Substitutions in a minibinder against CRISPR system Cms protein Csm2

The starting design was a 66-residue helical minibinder against Csm2 from Chloroflexota. All structures and binding effects described here were predicted by computation, and none was measured.

Target sequence: MGAVIRKRKINKGGRMSTVKEIMNADSSGKEMVTFSDAKGKELARDLKRSQIRNIFAEARKIESEWGMSSSAAMRSLNMLKPKLAYQAKRHKEVEPLRLVLVEAIDEVGNAKTEGEREQKFQRFMDLFESILAYHRFHGGN

Starting binder: MEEILRKMTAEELKTLEEALDRLFWKVLDAMPDGDYGVKKDKIEAAFRITRLRRAVLKIYNEKVKE

Computed backbone of the complex, before any changes:
Amino acid sequence: MGAVIRKRKINKGGRMSTVKEIMNADSSGKEMVTFSDAKGKELARDLKRSQIRNIFAEARKIESEWGMSSSAAMRSLNMLKPKLAYQAKRHKEVEPLRLVLVEAIDEVGNAKTEGEREQKFQRFMDLFESILAYHRFHGGN
Amino acid sequence: MEEILRKMTAEELKTLEEALDRLFWKVLDAMPDGDYGVKKDKIEAAFRITRLRRAVLKIYNEKVKE
């Protein structure tokens, strides 16, 4: 089994891209869409529409803040992590979303230049929006 | 399109940004239960609305910083 994981060539449709790969390498956005479709379906089982929308609204506020002060927006983005941890503690159905978002936020913070950081923040917003849309697509209430 | 947006005032751009945000949510809320093709169209529309909203927001931020 271990050798199978290492030996197996990645075939079309055989492996789901990681959040890190989506944040750093997915120039076409195809991997983001495939990931978000699957994640949205997973979340739709238990995560309510209002829960994911409230979190996304916070991200939209950060996006507005970014255009005015990227450093203030980055602080707000980093503070989203403990807010998500608190929400996931109270509502277990938030946890699968939290794990994705935290990993994506970390990739934004790992950017080496301000230009790269802005590009990755846009990628974070794209990923979150895609998950939100597919959550609704898959019947999330 | 961007040429028209750049001629708008900051107040007009903010109003437009808010309207596009509301439209985004309306599109998601209007998603039907069953028809896959209509659902796909709604997702694509939501993405296009977001792209337009971001363009408006960018120009708004440039005007506010002037």

The binder's second and third helices lay across a mostly helical face of the target. From helix 2, F24, W25 and L28 covered a hydrophobic patch around target F56, L132 and A133, while D21 and D29 paired with target arginines. M31 in the connecting loop joined Y36, K39 and I43 of helix 3 around target F137. Farther along, binder R53 and R54 met the target's acidic E63, with R54 also reaching target D126.

The first mutant combined F47->V and R51->N in helix 3. F47 had rested on target E129 and S130, whereas R51 had no lasting contact. The model expected binding to fall. Neither new residue held onto the target. Valine was plausibly too short to replace the ring, although the two substitutions were not separated.

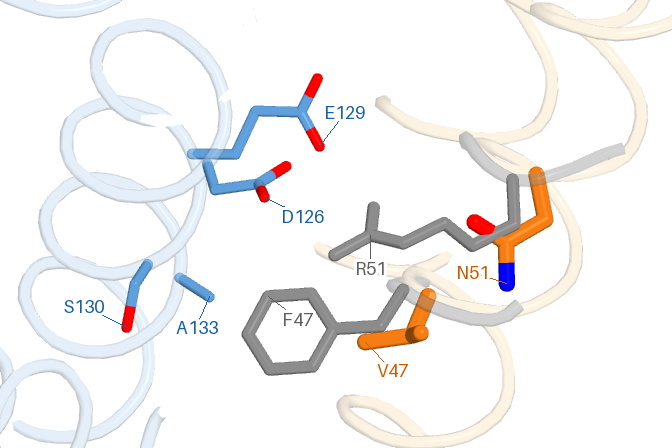
F47->V and R51->N near target D126, E129, S130 and A133, with old side chains gray, new ones orange and target residues blue. Only one of the repeated predictions is pictured each time, with dashes for its possible hydrogen bonds; the text counts only contacts that most of the models share.

L28->T changed a helix 2 leucine that lay against target L132 and A133 and made a backbone hydrogen bond to R136. Set against the running best, still the starting design, its predicted binding was inferior. Threonine only grazed target L132 and R136, probably being too small and polar for this patch.

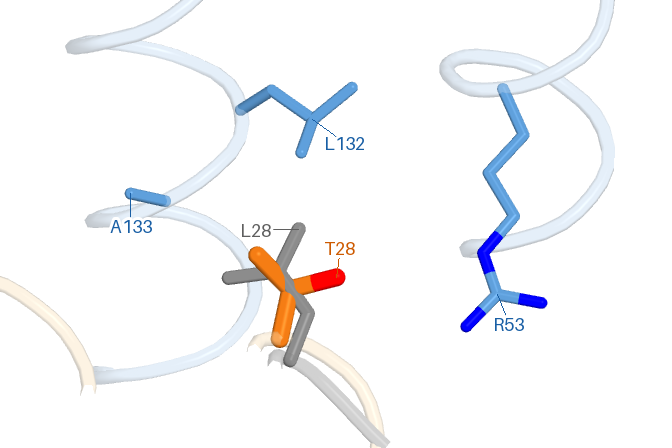
L28->T beside target R53, L132 and A133.

Y36->F and R53->Q came together in helix 3. Y36 had touched target F137, and binder R53 had formed a salt bridge with target E63 while lying against the like-charged R60. The predicted direction of binding was downward. F36 kept its contact, but Q53 merely brushed target R60, making the lost bridge a possible cause.

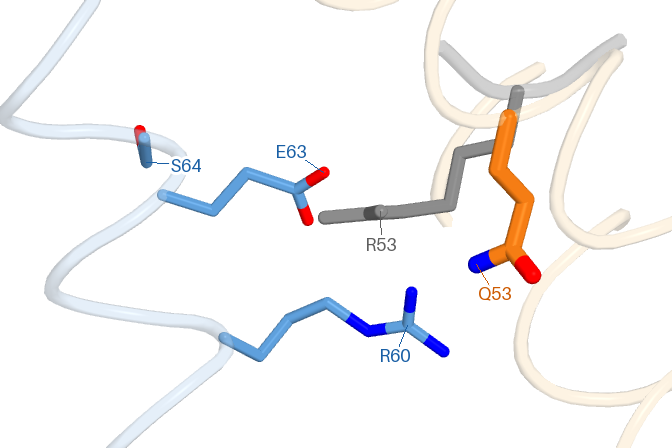
R53->Q beside target R60, E63 and S64.

I43->N was paired with R53->I, replacing the isoleucine on target A133, Y134 and F137 and the arginine bridging to target E63. The model expected weaker binding. It could not place the binder reliably, so no new contacts could be read. Losing either hydrophobic packing or charge pairing might have contributed.

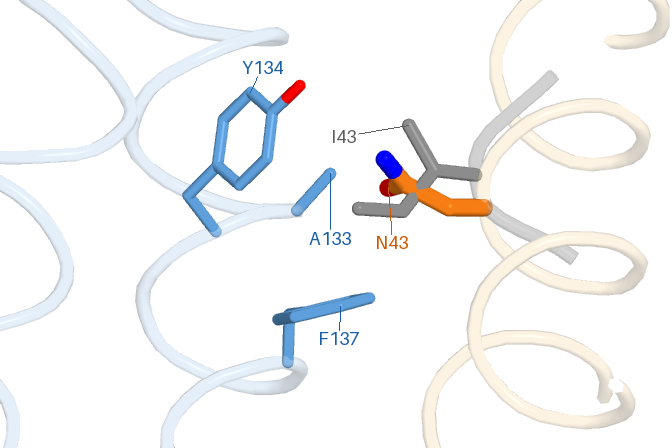
I43->N with target A133, Y134 and F137.

L28->F and R54->Y put rings in place of the leucine on target L132 and A133 and the arginine paired with target E63 and D126. Against the running best, computed binding was far inferior. No dependable arrangement of the complex emerged. Crowding at binder position 28 and lost charge at 54 were both plausible explanations.

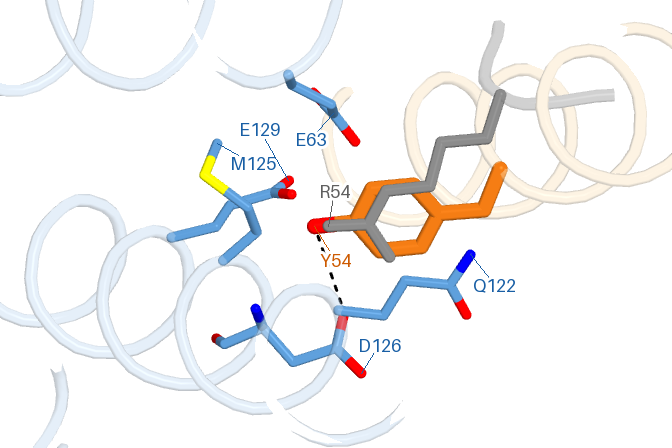
R54->Y with target E63, Q122, M125, D126 and E129.

K39->Y replaced a helix 3 lysine that leaned on target F137 and hydrogen-bonded to its backbone. Predicted binding showed no clear movement. Tyrosine lay against target Y134 and F137 and bonded to the backbone of A133, while binder M31 left F137. The trade appeared even and was not kept.

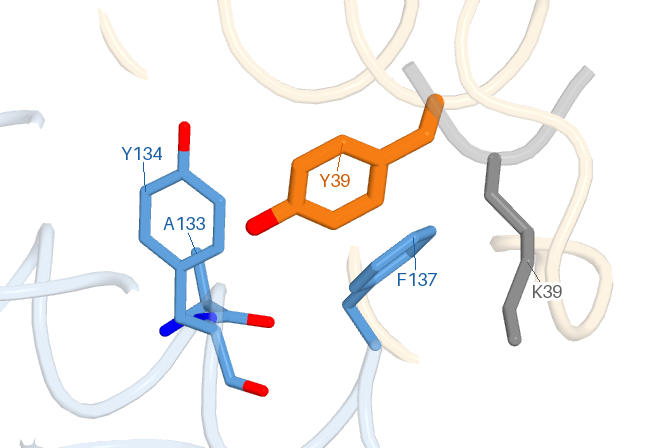
K39->Y beside target A133, Y134 and F137.

R51->D reversed the charge of a helix 3 residue with no stable target partner. The model expected binding to hold. Aspartate only skimmed target G2, suggesting that this position mattered little to the interface, and the running best was unchanged.

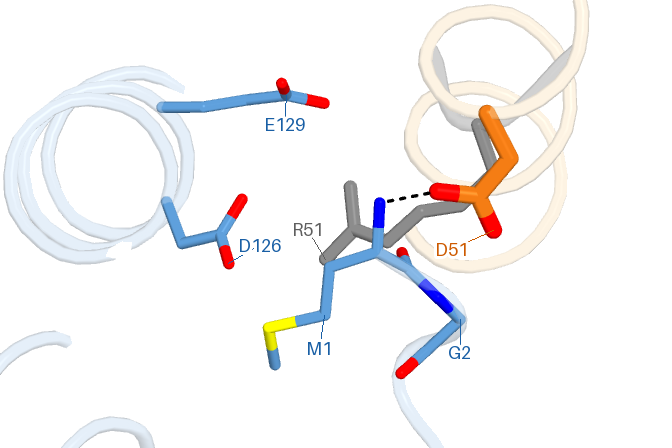
R51->D with target M1, G2, D126 and E129.

K39->I and K65->N removed lysines that had hydrogen-bonded to the target backbone at F137 and G67, respectively. Predicted binding was indistinguishable from that of the running best, which stayed in place. I39 still rested on target F137, and N65 scarcely reached G67 and M68. Neither lysine's hydrogen bond seemed essential.

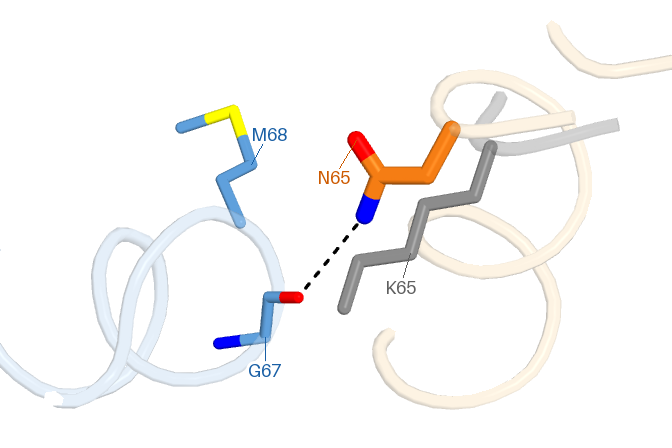
K65->N beside target G67 and M68.

R53->E reversed the binder charge lying between target R60 and E63. The computed trend in binding was downward. Glutamate bridged to target R60 instead of E63, and binder F24 and F47 came off target E129. Every mutant lacking this arginine had fared worse, suggesting that its pairing with E63 outweighed repulsion from R60.

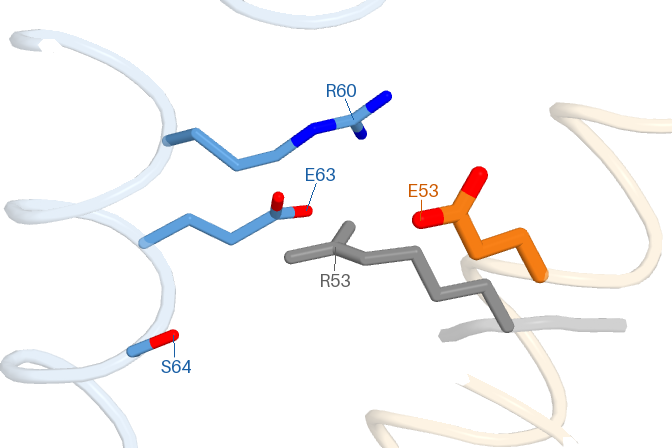
R53->E with target R60, E63 and S64.

P32->E altered a loop proline that had no persistent target contact. The model expected binding to rise. Glutamate formed a salt bridge with target R49, taking over from binder D29, while M31 lost its backbone bond to target R136. An acid probably suited this arginine-rich edge, though a freer loop may also have helped. This mutant became the running best.

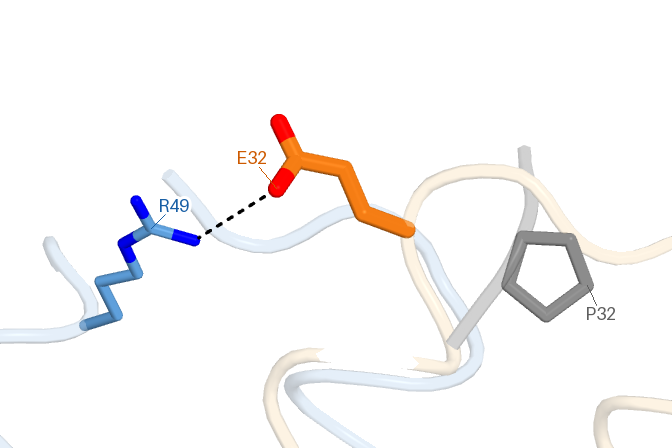
P32->E beside target R49.

On that background, M31->L and Y36->W changed neighbors of target F137, of which M31 also touched target R136. Compared with the running best, modelled binding was inferior. L31 settled on target A133 and R136, and W36 hardly met F137. Poorer coverage of that ring was a likely cause, with neither substitution singled out.

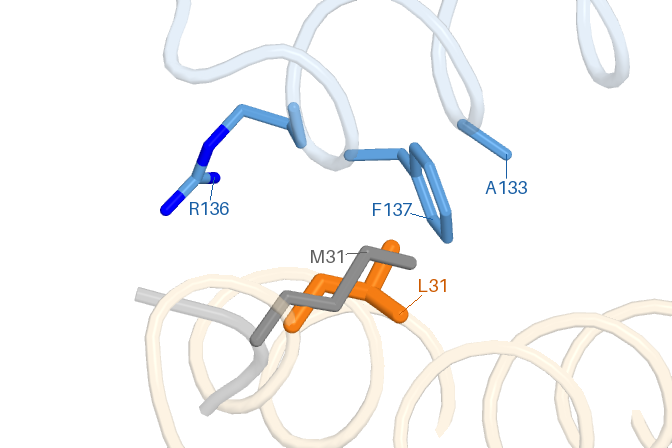
M31->L with target A133, R136 and F137.

F24->Y was combined with Y36->L. In the running best, F24 lay among target F56, R60, E129 and L132, and Y36 against F137. The prediction for binding pointed downward. Y24 retained only L132, while L36 still reached F137. The added hydroxyl may have fitted poorly, although the loss of the ring at 36 could also have mattered.

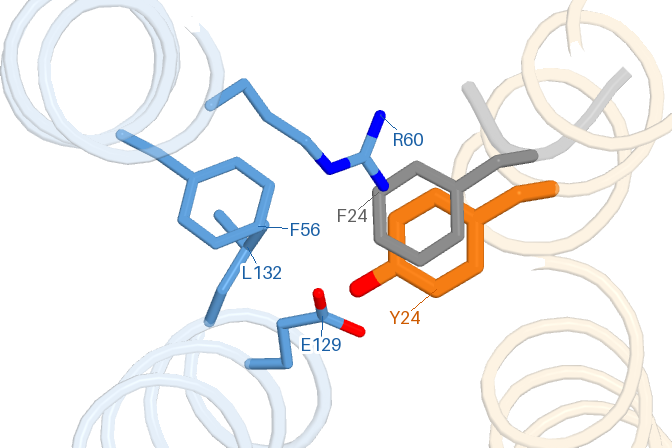
F24->Y among target F56, R60, E129 and L132.

K39->R and A46->P changed the lysine bonded to target F137 and an alanine just within reach of target E129. The model expected binding to drop. R39 lost the hydrogen bond, and both new residues made only glancing contact. Proline might also have strained helix 3, since it cannot donate a backbone hydrogen bond.

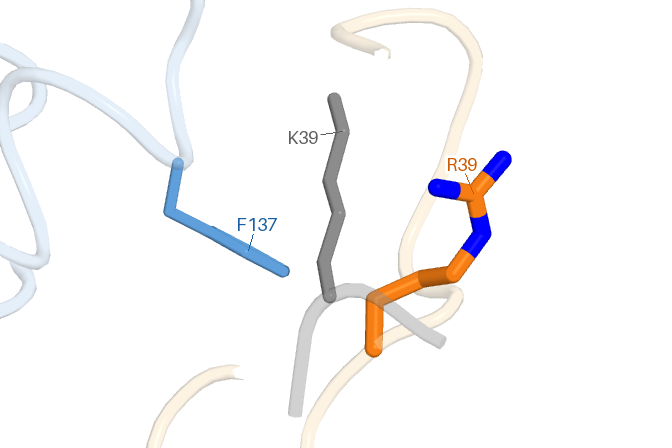
K39->R beside target F137.

W25->H and L57->Y involved both helices. W25 had covered target R53, F56 and L132, while L57 now only brushed target E63 and S64. Set against the running best, predicted binding was superior. H25 kept contact with F56, and Y57 lay against E63 and hydrogen-bonded to its backbone. Binder D29 regained target R49, although F24 lost some packing. Tyrosine's reach and hydroxyl offered one explanation, but neither substitution was tested alone. Both were carried forward.

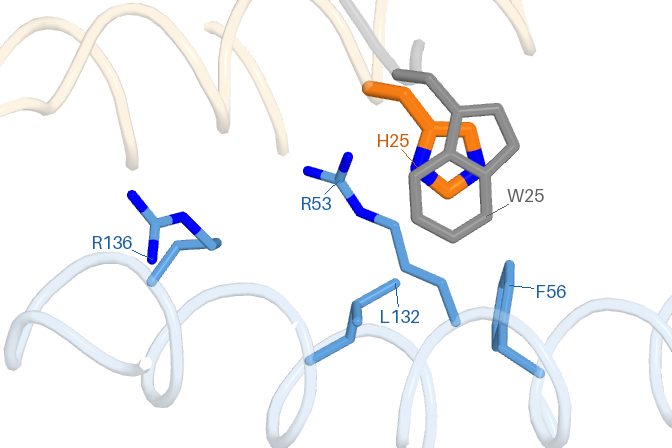
W25->H with target R53, F56, L132 and R136.

I43->L moved the branch point of the side chain resting on target A133, Y134 and F137. The predicted direction of binding was upward. Leucine touched the same residues, and binder L28 recovered its backbone bond to target R136. The contacts explained little, though a subtly better fit was possible. L43 joined the running best.

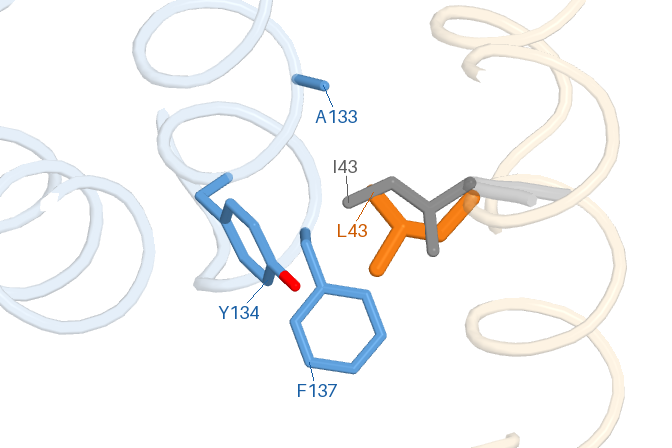
I43->L against target A133, Y134 and F137.

E17->I in helix 2 accompanied K58->N in helix 3. E17 had paired with target R60 close to the like-charged E63, and K58 had hydrogen-bonded to target Q122. The model expected binding to stay level. I17 made no lasting contact, and N58 preserved the bond. Lost attraction and relieved repulsion may have cancelled, and the pair was not retained.

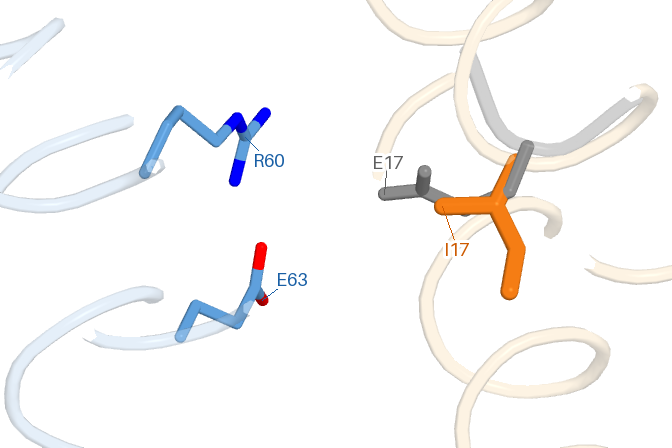
E17->I near target R60 and E63.

K65->R changed a lysine near the binder's C terminus that now lightly touched target E118. Its computed binding could not be told apart from that of the running best. Arginine formed a salt bridge with E118, perhaps too exposed to water to add much, and was not adopted.

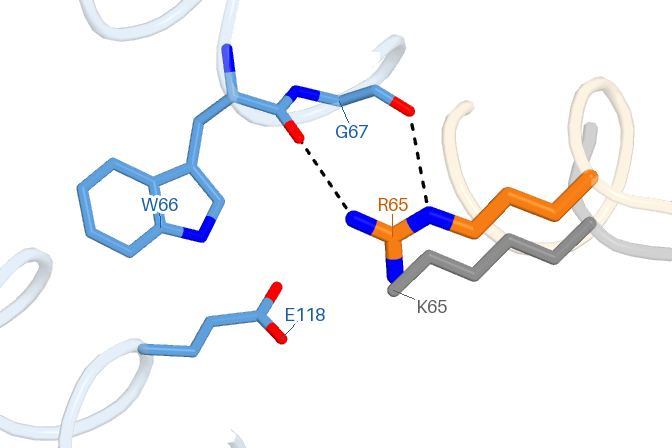
K65->R with target W66, G67 and E118.

K58->N returned alongside N61->L in helix 3. K58 had bonded to target Q122, while N61 grazed target G67 and E118. Predicted binding moved upward. N58 kept the bond, L61 rested on E118, and binder K14 gained a hydrogen bond to target S64. Leucine may have covered the nonpolar stem of the glutamate, but the earlier N58 mutant also carried I17, so neither contribution was isolated. Both substitutions were kept.

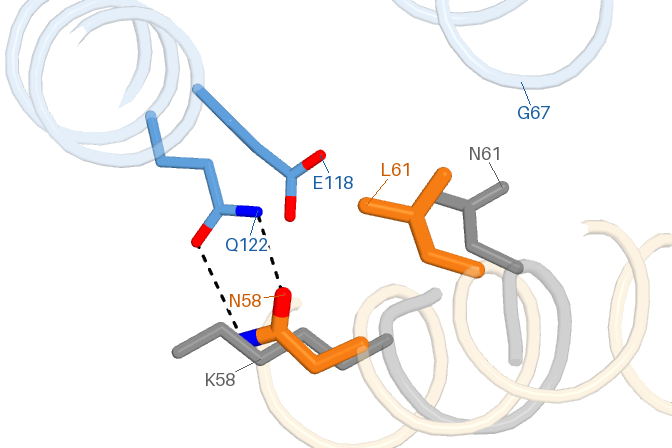
N61->L and K58->N with target G67, E118 and Q122.

F24->Y and L43->S introduced hydroxyls where F24 met target E129 and L132, and where L43 met target A133, Y134 and F137. Against the running best, predicted binding was far inferior. Y24 exchanged its packing for a hydrogen bond to the backbone of E129, and S43 retained only F137. The new polar contact apparently could not repay the hydrophobic contact lost at both sites.

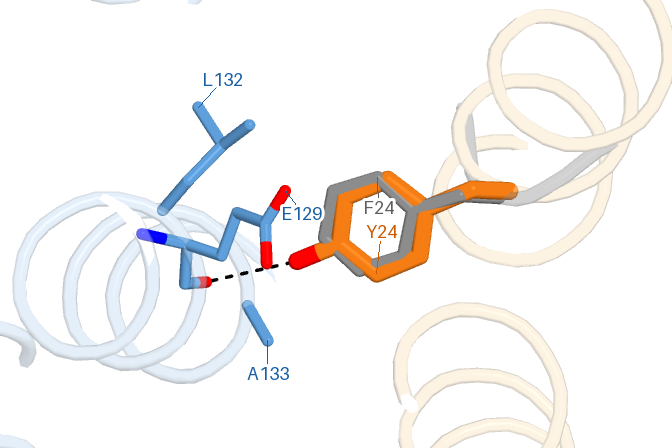
F24->Y beside target E129, L132 and A133.

The best design overall carried W25->H, P32->E, I43->L, L57->Y, K58->N and N61->L, and was predicted to bind far better than the start.

Final binder: MEEILRKMTAEELKTLEEALDRLFHKVLDAMEDGDYGVKKDKLEAAFRITRLRRAVYNIYLEKVKE

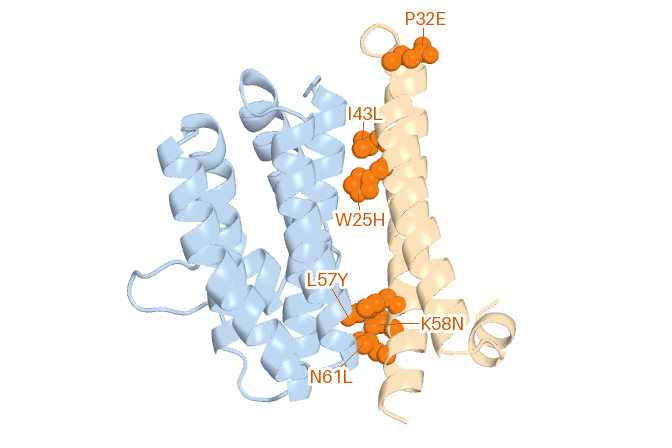
The final complex, with the target pale blue, the binder pale orange and side chains that differ from the start as orange spheres.

The predictions favored a binder with a closely fitted hydrophobic center: phenylalanine at 24 and leucine at 28 over target L132, leucine at 43 against target A133, Y134 and F137, methionine at 31 and tyrosine at 36 around F137, and phenylalanine at 47 on target S130 and Y134. Several of these preferences rested on paired substitutions.

Around that center they favored complementary charge, with binder acids at 21 and 29 facing target arginines, and binder arginines at 53 and 54 facing the acidic patch of target E63, D126 and E129. Glutamate at 32 was preferred to proline, although its bridge to target R49 did not persist in the final complex. Histidine at 25 with tyrosine at 57, and asparagine at 58 with leucine at 61, were favored as pairs, while positions 51 and 65 tolerated change. The predictions argued against small or polar residues at 28, 43 and 47, tyrosine at 24, proline within helix 3, and giving up the binder's arginines at 53 and 54.